The starting design was a 71-residue minibinder that sat mainly on its second helix, against helical and strand residues of the UPF0102 protein ED557_05105 from Balneolaceae. All structures and binding effects described here were inferred by computation, not observed.

Target sequence: MTETHRHIGNKAEDLACEFLLTKGWEILDRNYYSGHSEVDIIAKDDSFIVFLEVKMRSSTKFGSPLEHVTEAKVAHVFKAAETWVIENNAHDSPLRFDVISILKEENLPPLIEHIPDAFR

Starting design: MDKLKEFMEKLKGNKKAYSLFFLRFMRLSYEAKTREEVKAAFEEIAEYLDEENRERLRKDYKEAVKRRFGR

A model of the two together, with the target as the first chain:
Amino acid sequence: MTETHRHIGNKAEDLACEFLLTKGWEILDRNYYSGHSEVDIIAKDDSFIVFLEVKMRSSTKFGSPLEHVTEAKVAHVFKAAETWVIENNAHDSPLRFDVISILKEENLPPLIEHIPDAFR
Amino acid sequence: MDKLKEFMEKLKGNKKAYSLFFLRFMRLSYEAKTREEVKAAFEEIAEYLDEENRERLRKDYKEAVKRRFGR
Repeated sequence: MTETHRHIGNKAEDLACEFLLTKGWEILDRNYYSGHSEVDIIAKDDSFIVFLEVKMRSSTKFGSPLEHVTEAKVAHVFKAAETWVIENNAHDSPLRFDVISILKEENLPPLIEHIPDAFR
Repeated sequence: MDKLKEFMEKLKGNKKAYSLFFLRFMRLSYEAKTREEVKAAFEEIAEYLDEENRERLRKDYKEAVKRRFGR
């Protein structure tokens, strides 16, 4: 099994988690799987349980808007979120679904954009 | 799935448990193939909710129909 793809994904998630921690969030879980469904980061922001997708880009198009999470991915996130909420008895907590977009260009510091309430 | 239904029955009418029922509805709505199936999912989940949370879910139901079927 090659670790190269996982290492790249883990670096983006590391950057995202570091970003969230500087905002005072608590990281509850990472790379959570339920069947074929996954959530990159599960975190707590005050009373909210937040399910986050991390997107990493190596370049950007001028004027391009941030792409939304696809409907297929949204359905998978909801399935995984449902399982997580049951396993953790988190039914009393309000939920949110966010995106963290990371633009990492060679020899430049990463640009991190946090898009709260990005999909539902 | 039996575990989910047991959990939902325990939480029926619980004002604080909207998030679980919202997730279940949203999952059903994305799995639905027709507007009628989304409506059936709404009606099924609404039976677990008190009046206030039923109205919350109705807003999400209308948005789901609009997003999936254009109306």

From binder helix 2, Phe22, Leu23 and Met26 covered the target's Phe78, Arg27 paired with Glu82, and Tyr30 lay over Glu71, Val74 and Ala75. Helix 1 rested on the target's Ile86 and His91, while helix 4 made polar contacts with Glu71 and Arg120.

The first variant, L20N/L23I/M26K, was predicted to be strongly deleterious, and no reliable pose emerged. Binder Leu20 had touched the target's Ile86, Met26 had covered Phe78, and Leu23 had nestled among Phe78, Ala81, Val85, Leu95 and Phe97. An amide and a charge probably suited this greasy surface poorly. The starting design remained the working design.

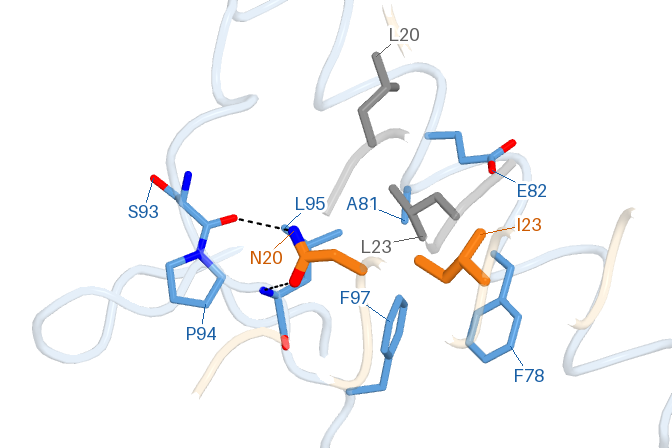
L23I and L20N near target Phe78, Leu95 and Phe97, with old side chains gray, new ones orange and target residues blue. Throughout, dashed lines are the polar contacts of just the one model drawn; the text goes by what most predictions agree on, which may be fewer bonds.

K16T/R67K/R68K was predicted to be markedly deleterious. In helix 4, Lys67 kept the hydrogen bond to the backbone of target Arg120, and Lys68 kept the salt bridge to Glu71. Loop position 16 stayed peripheral. Some packing on Ile86 and Val85 disappeared, but the contacts did not readily explain so large a drop.

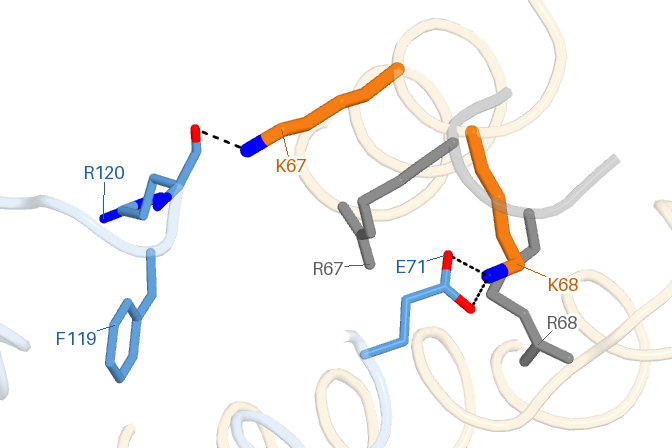
R67K and R68K beside target Glu71, Phe119 and Arg120.

For A17H/M26D/R67Y, the predicted effect was severely deleterious, leaving the binder without a dependable placement. Its small loop residue Ala17 had sat against target His91, and Arg67 had bonded to the Arg120 backbone. Crowding in the loop, or a carboxylate where Met26 had covered Phe78, could have been responsible.

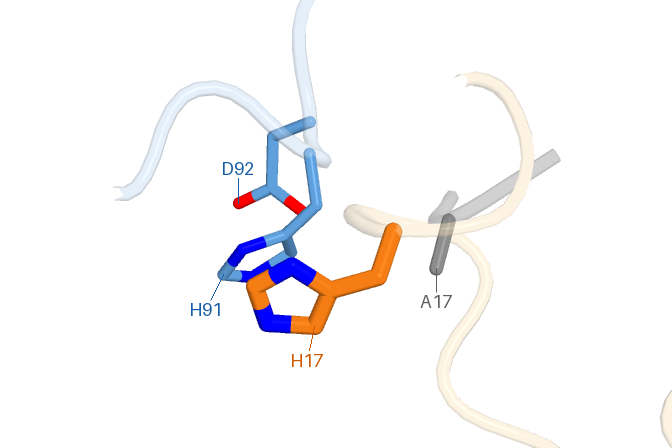
A17H near target His91 and Asp92, with the variant superimposed on the earlier design's pose.

F7Y/L20F was predicted to be neutral. In helix 1, Tyr7 kept the contact with target Ile86 and added a hydrogen bond to His91, while Phe20 spread onto Val85 and His91. Binder Leu23 lost Val85, however, and Tyr30 lost its bond to Arg120. Gains and losses may have cancelled, and the working design stayed unchanged.

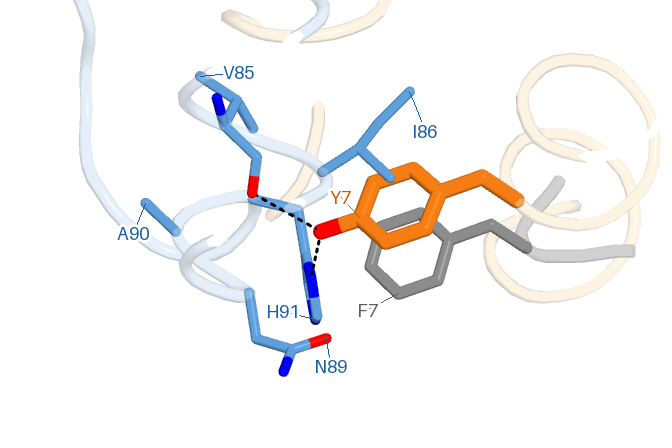
F7Y beside target Ile86, Asn89 and His91.

Next came L4M/R67V/R68A, predicted to be highly deleterious. Met4 touched the target's Glu82 and Ile86 just as leucine had. Val67 and Ala68, short and nonpolar, gave up the arginines' links to Arg120 and Glu71, which seemed the likelier cause.

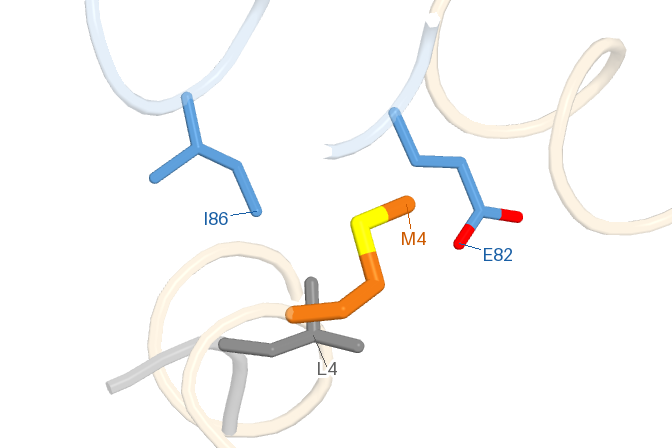
L4M against target Glu82 and Ile86.

The L11R/S19R variant was predicted to be strongly deleterious and yielded no trustworthy complex. Binder Leu11 had leaned on target His91, and Ser19 had hydrogen-bonded to the Ser93 backbone beside Leu95. Long, charged arginines may have been hard to fit so close to this loop.

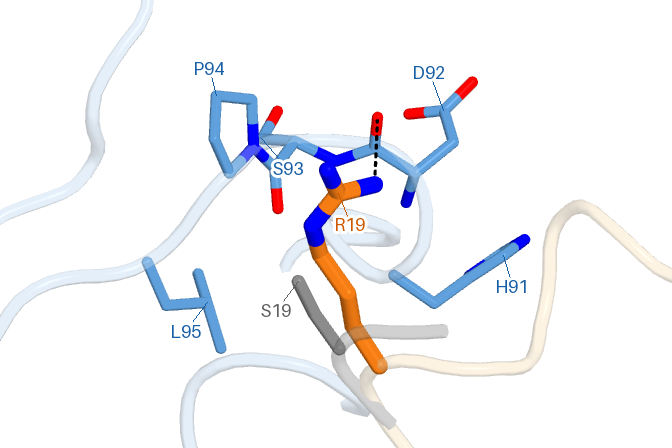
S19R by the target stretch from His91 to Leu95.

L20F/L23K/R27I was predicted to be severely deleterious, with no convincing binding mode. Phe20 had already been tolerated alongside Tyr7, so suspicion fell on the other replacements. Lys23 brought a charge to the hydrophobic patch around target Phe78 and Phe97, and Ile27 could not reproduce the arginine's salt bridge to Glu82.

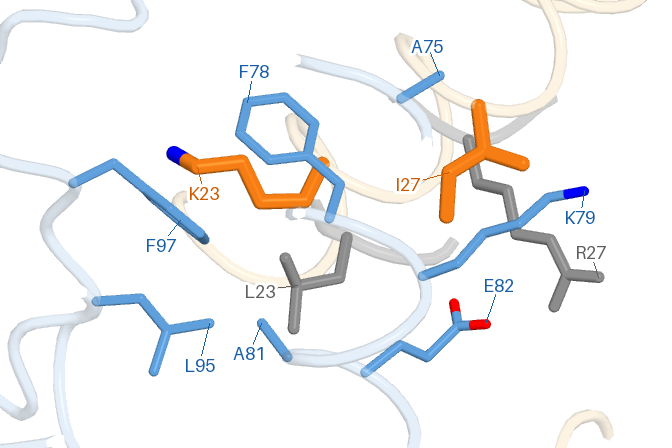
L23K and R27I near target Phe78, Lys79, Glu82 and Phe97.

With M26L/R27E/R67D, the prediction was strongly deleterious and the pose became uncertain. Leucine preserved the hydrophobic character of Met26, but the other replacements reversed charges. Binder Glu27 might have been repelled by target Glu82, and Asp67 lacked a side-chain donor for the Arg120 backbone.

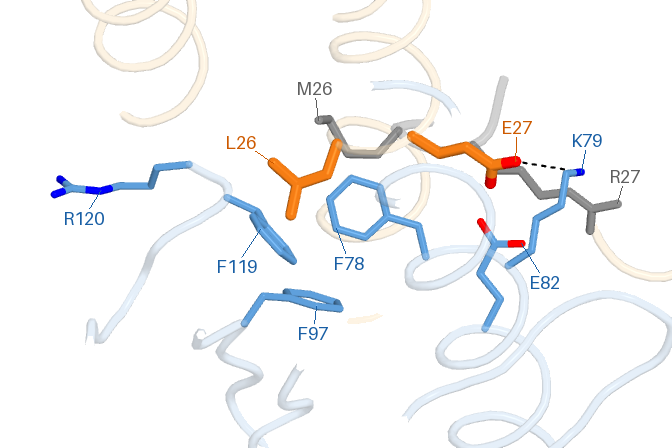
R27E and M26L near target Phe78, Lys79, Glu82 and Arg120.

L20P/Y30E was predicted to be markedly deleterious, and the binder found no well-defined position. Proline, replacing a leucine that touched target Ile86, probably disrupted helix 2. Glutamate removed the ring that had covered Val74, Ala75 and Phe78, and risked repulsion from Glu71.

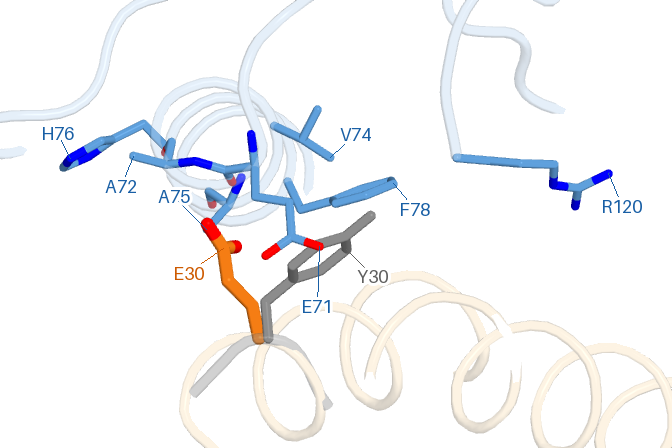
Y30E near target Glu71, Val74, Ala75 and Phe78, with the variant overlaid on the earlier design's pose.

D2T/L4T/F7Y, all in helix 1, was predicted to be beneficial and became the working design. Position 2 had no lasting target contact before or after, and the smaller Thr4 kept Ile86 while releasing Glu82. Tyr7 still lay on Ile86, and its hydroxyl could now bond to target Asn89 and His91. Binder Arg24 also gained a salt bridge to Glu82. Since F7Y/L20F had been neutral, tyrosine alone could not be credited.

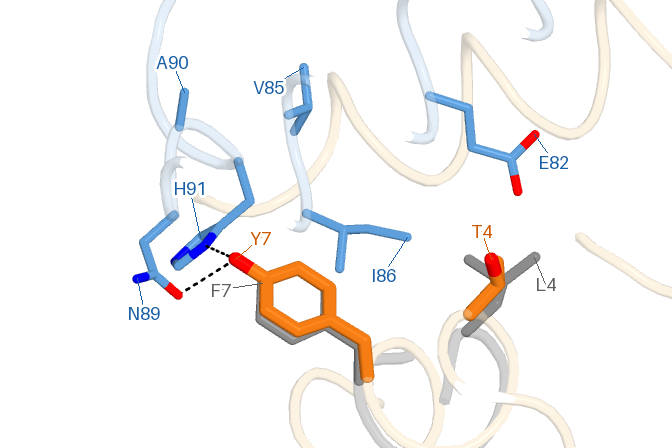
F7Y and L4T beside target Glu82, Ile86, Asn89 and His91.

On that background, S19D/R27Y was predicted to be beneficial. Asp19 moved the hydrogen bond from the backbone of target Ser93 to that of Leu95, plausibly accepting it from the amide NH. Tyr27 traded the Glu82 salt bridge for contact with Ala75 and stayed against Lys79. Binder Arg24 still paired with Glu82, perhaps making that trade affordable. Both replacements were carried forward.

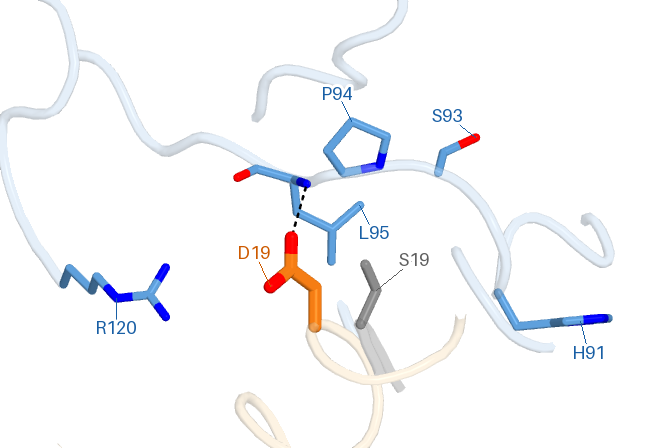
S19D beside target Ser93, Pro94 and Leu95.

Y7N/K16G was predicted to be strongly deleterious. Asn7 still touched target Ile86 but lost the hydrogen bonds to Asn89 and His91, presumably for lack of reach. Gly16 gave up the lysine's contact with Asp92 and may have loosened the binder's loop. Neither was kept.

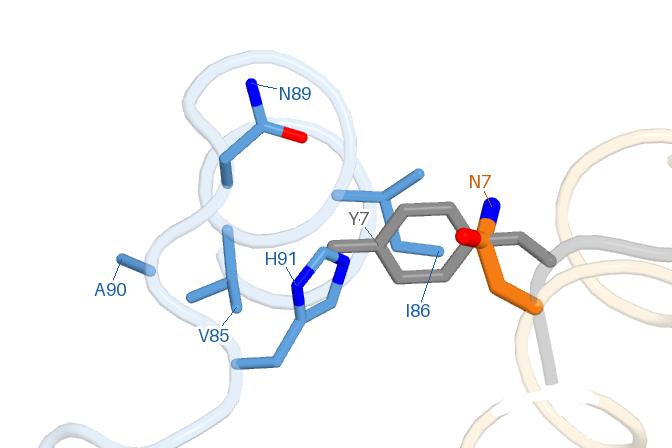
Y7N near target Ile86, Asn89 and His91.

The predicted effect of A17S/D19M/Y30I was severely deleterious, and no credible pose remained. Binder Ala17 had by then only grazed target His91. Met19 could not replace the carboxylate's bond to the Leu95 backbone, and Ile30 lacked the broad ring that had spanned Glu71, Ala72 and Ala75, so those replacements were likelier causes.

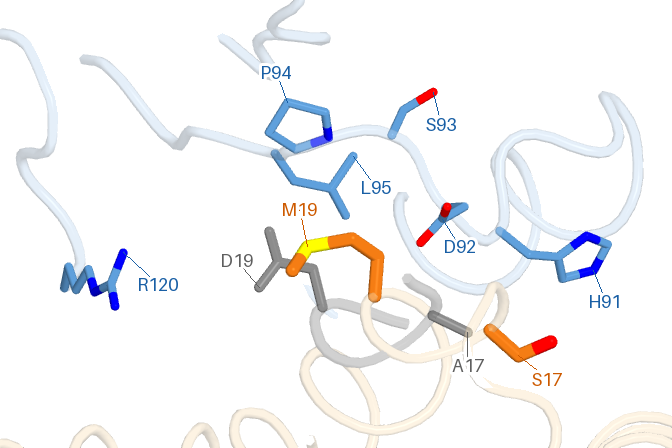
D19M and A17S near target His91, Ser93 and Leu95.

F22W/L23V/E63R was predicted to be beneficial, giving a new working design. Phe22 had been touching only target Arg120, whereas Trp22 also reached Phe78 and Phe97. The shorter Val23 kept Phe78, Glu82 and Phe97 but withdrew from Ala81 and Leu95, possibly making room for the indole. In helix 4, position 63 went from no stable contact to merely brushing Arg120.

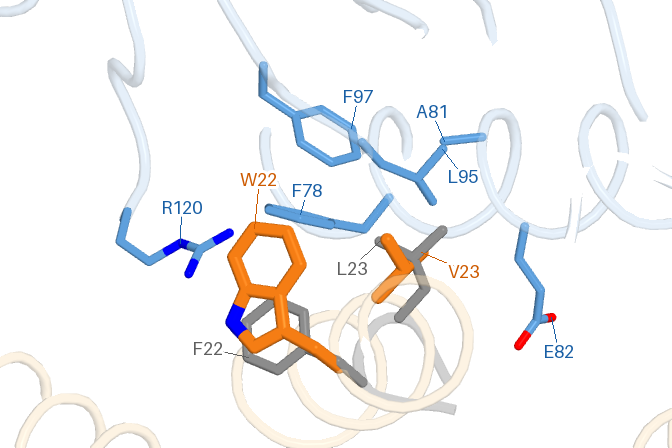
L23V and F22W against target Phe78, Phe97 and Arg120.

T4R/N14D was predicted to be neutral and was not adopted. Arg4 added target Glu82 to the existing Ile86 contact, while Asp14, in the binder's loop, brought a like charge near Asp92. Binder Asp60 regained a salt bridge to Arg120. These changes may have offset one another.

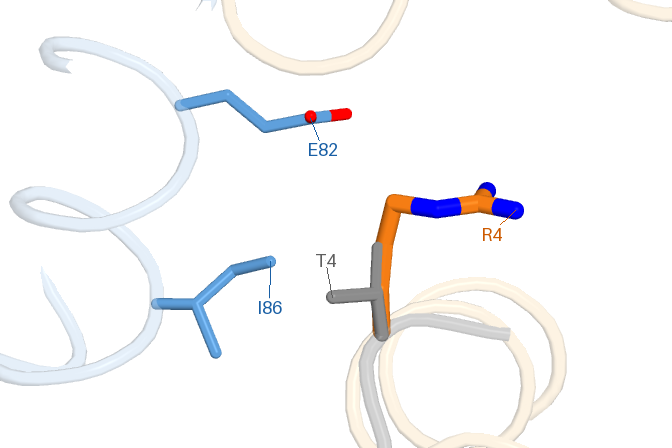
T4R beside target Glu82 and Ile86.

R24Y/Y27L was predicted to be highly deleterious. Tyr24 made no sustained target contact, so the salt bridge to Glu82 vanished. Leu27 kept Lys79 but exchanged Ala75 for Phase78 and Glu82, and binder Tyr7 lost its hydrogen bonds to Asn89 and His91. Leaving Glu82 without an arginine partner may have unsettled the interface.

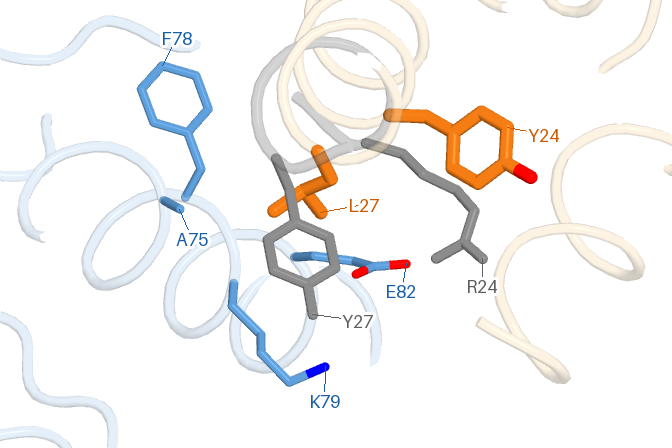
Y27L and R24Y near target Ala75, Phe78, Lys79 and Glu82.

The best design overall carried D2T/L4T/F7Y/S19D/F22W/L23V/R27Y/E63R. It was predicted to be a large improvement on the start, with a confidently modelled interface.

Final design: MTKTKEYMEKLKGNKKAYDLFWVRFMYLSYEAKTREEVKAAFEEIAEYLDEENRERLRKDYKRAVKRRFGR

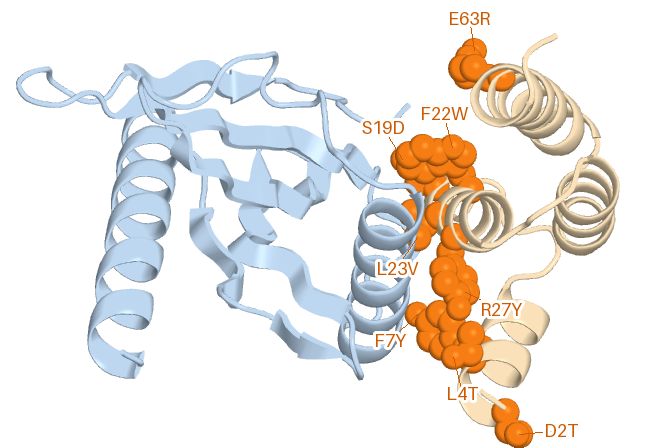
The whole final complex, with the target pale blue, the binder pale orange and side chains that differ from the start as orange spheres.

Because replacements always came in groups, preferences at single positions remained inferences. The predictions favored a hydrophobic center on binder helix 2, with Trp22 and the compact Val23 against target Phe78 and Phe97, Met26 on Phe78, and the rings of Tyr27 and Tyr30 around Ala75. At its edges they favored well-placed polar groups: Tyr7 reaching Asn89 and His91, Asp19 meeting the Leu95 backbone, and arginines at 24 and 68 pairing with Glu82 and Glu71. Binder Lys16 and Arg67 were best left alone, though the contacts did not fully show why. The predictions disfavored charges at binder positions 23 and 26, long side chains at 19, proline within helix 2, loss of the ring at 7 or 30, and leaving target Glu82 without a positive partner.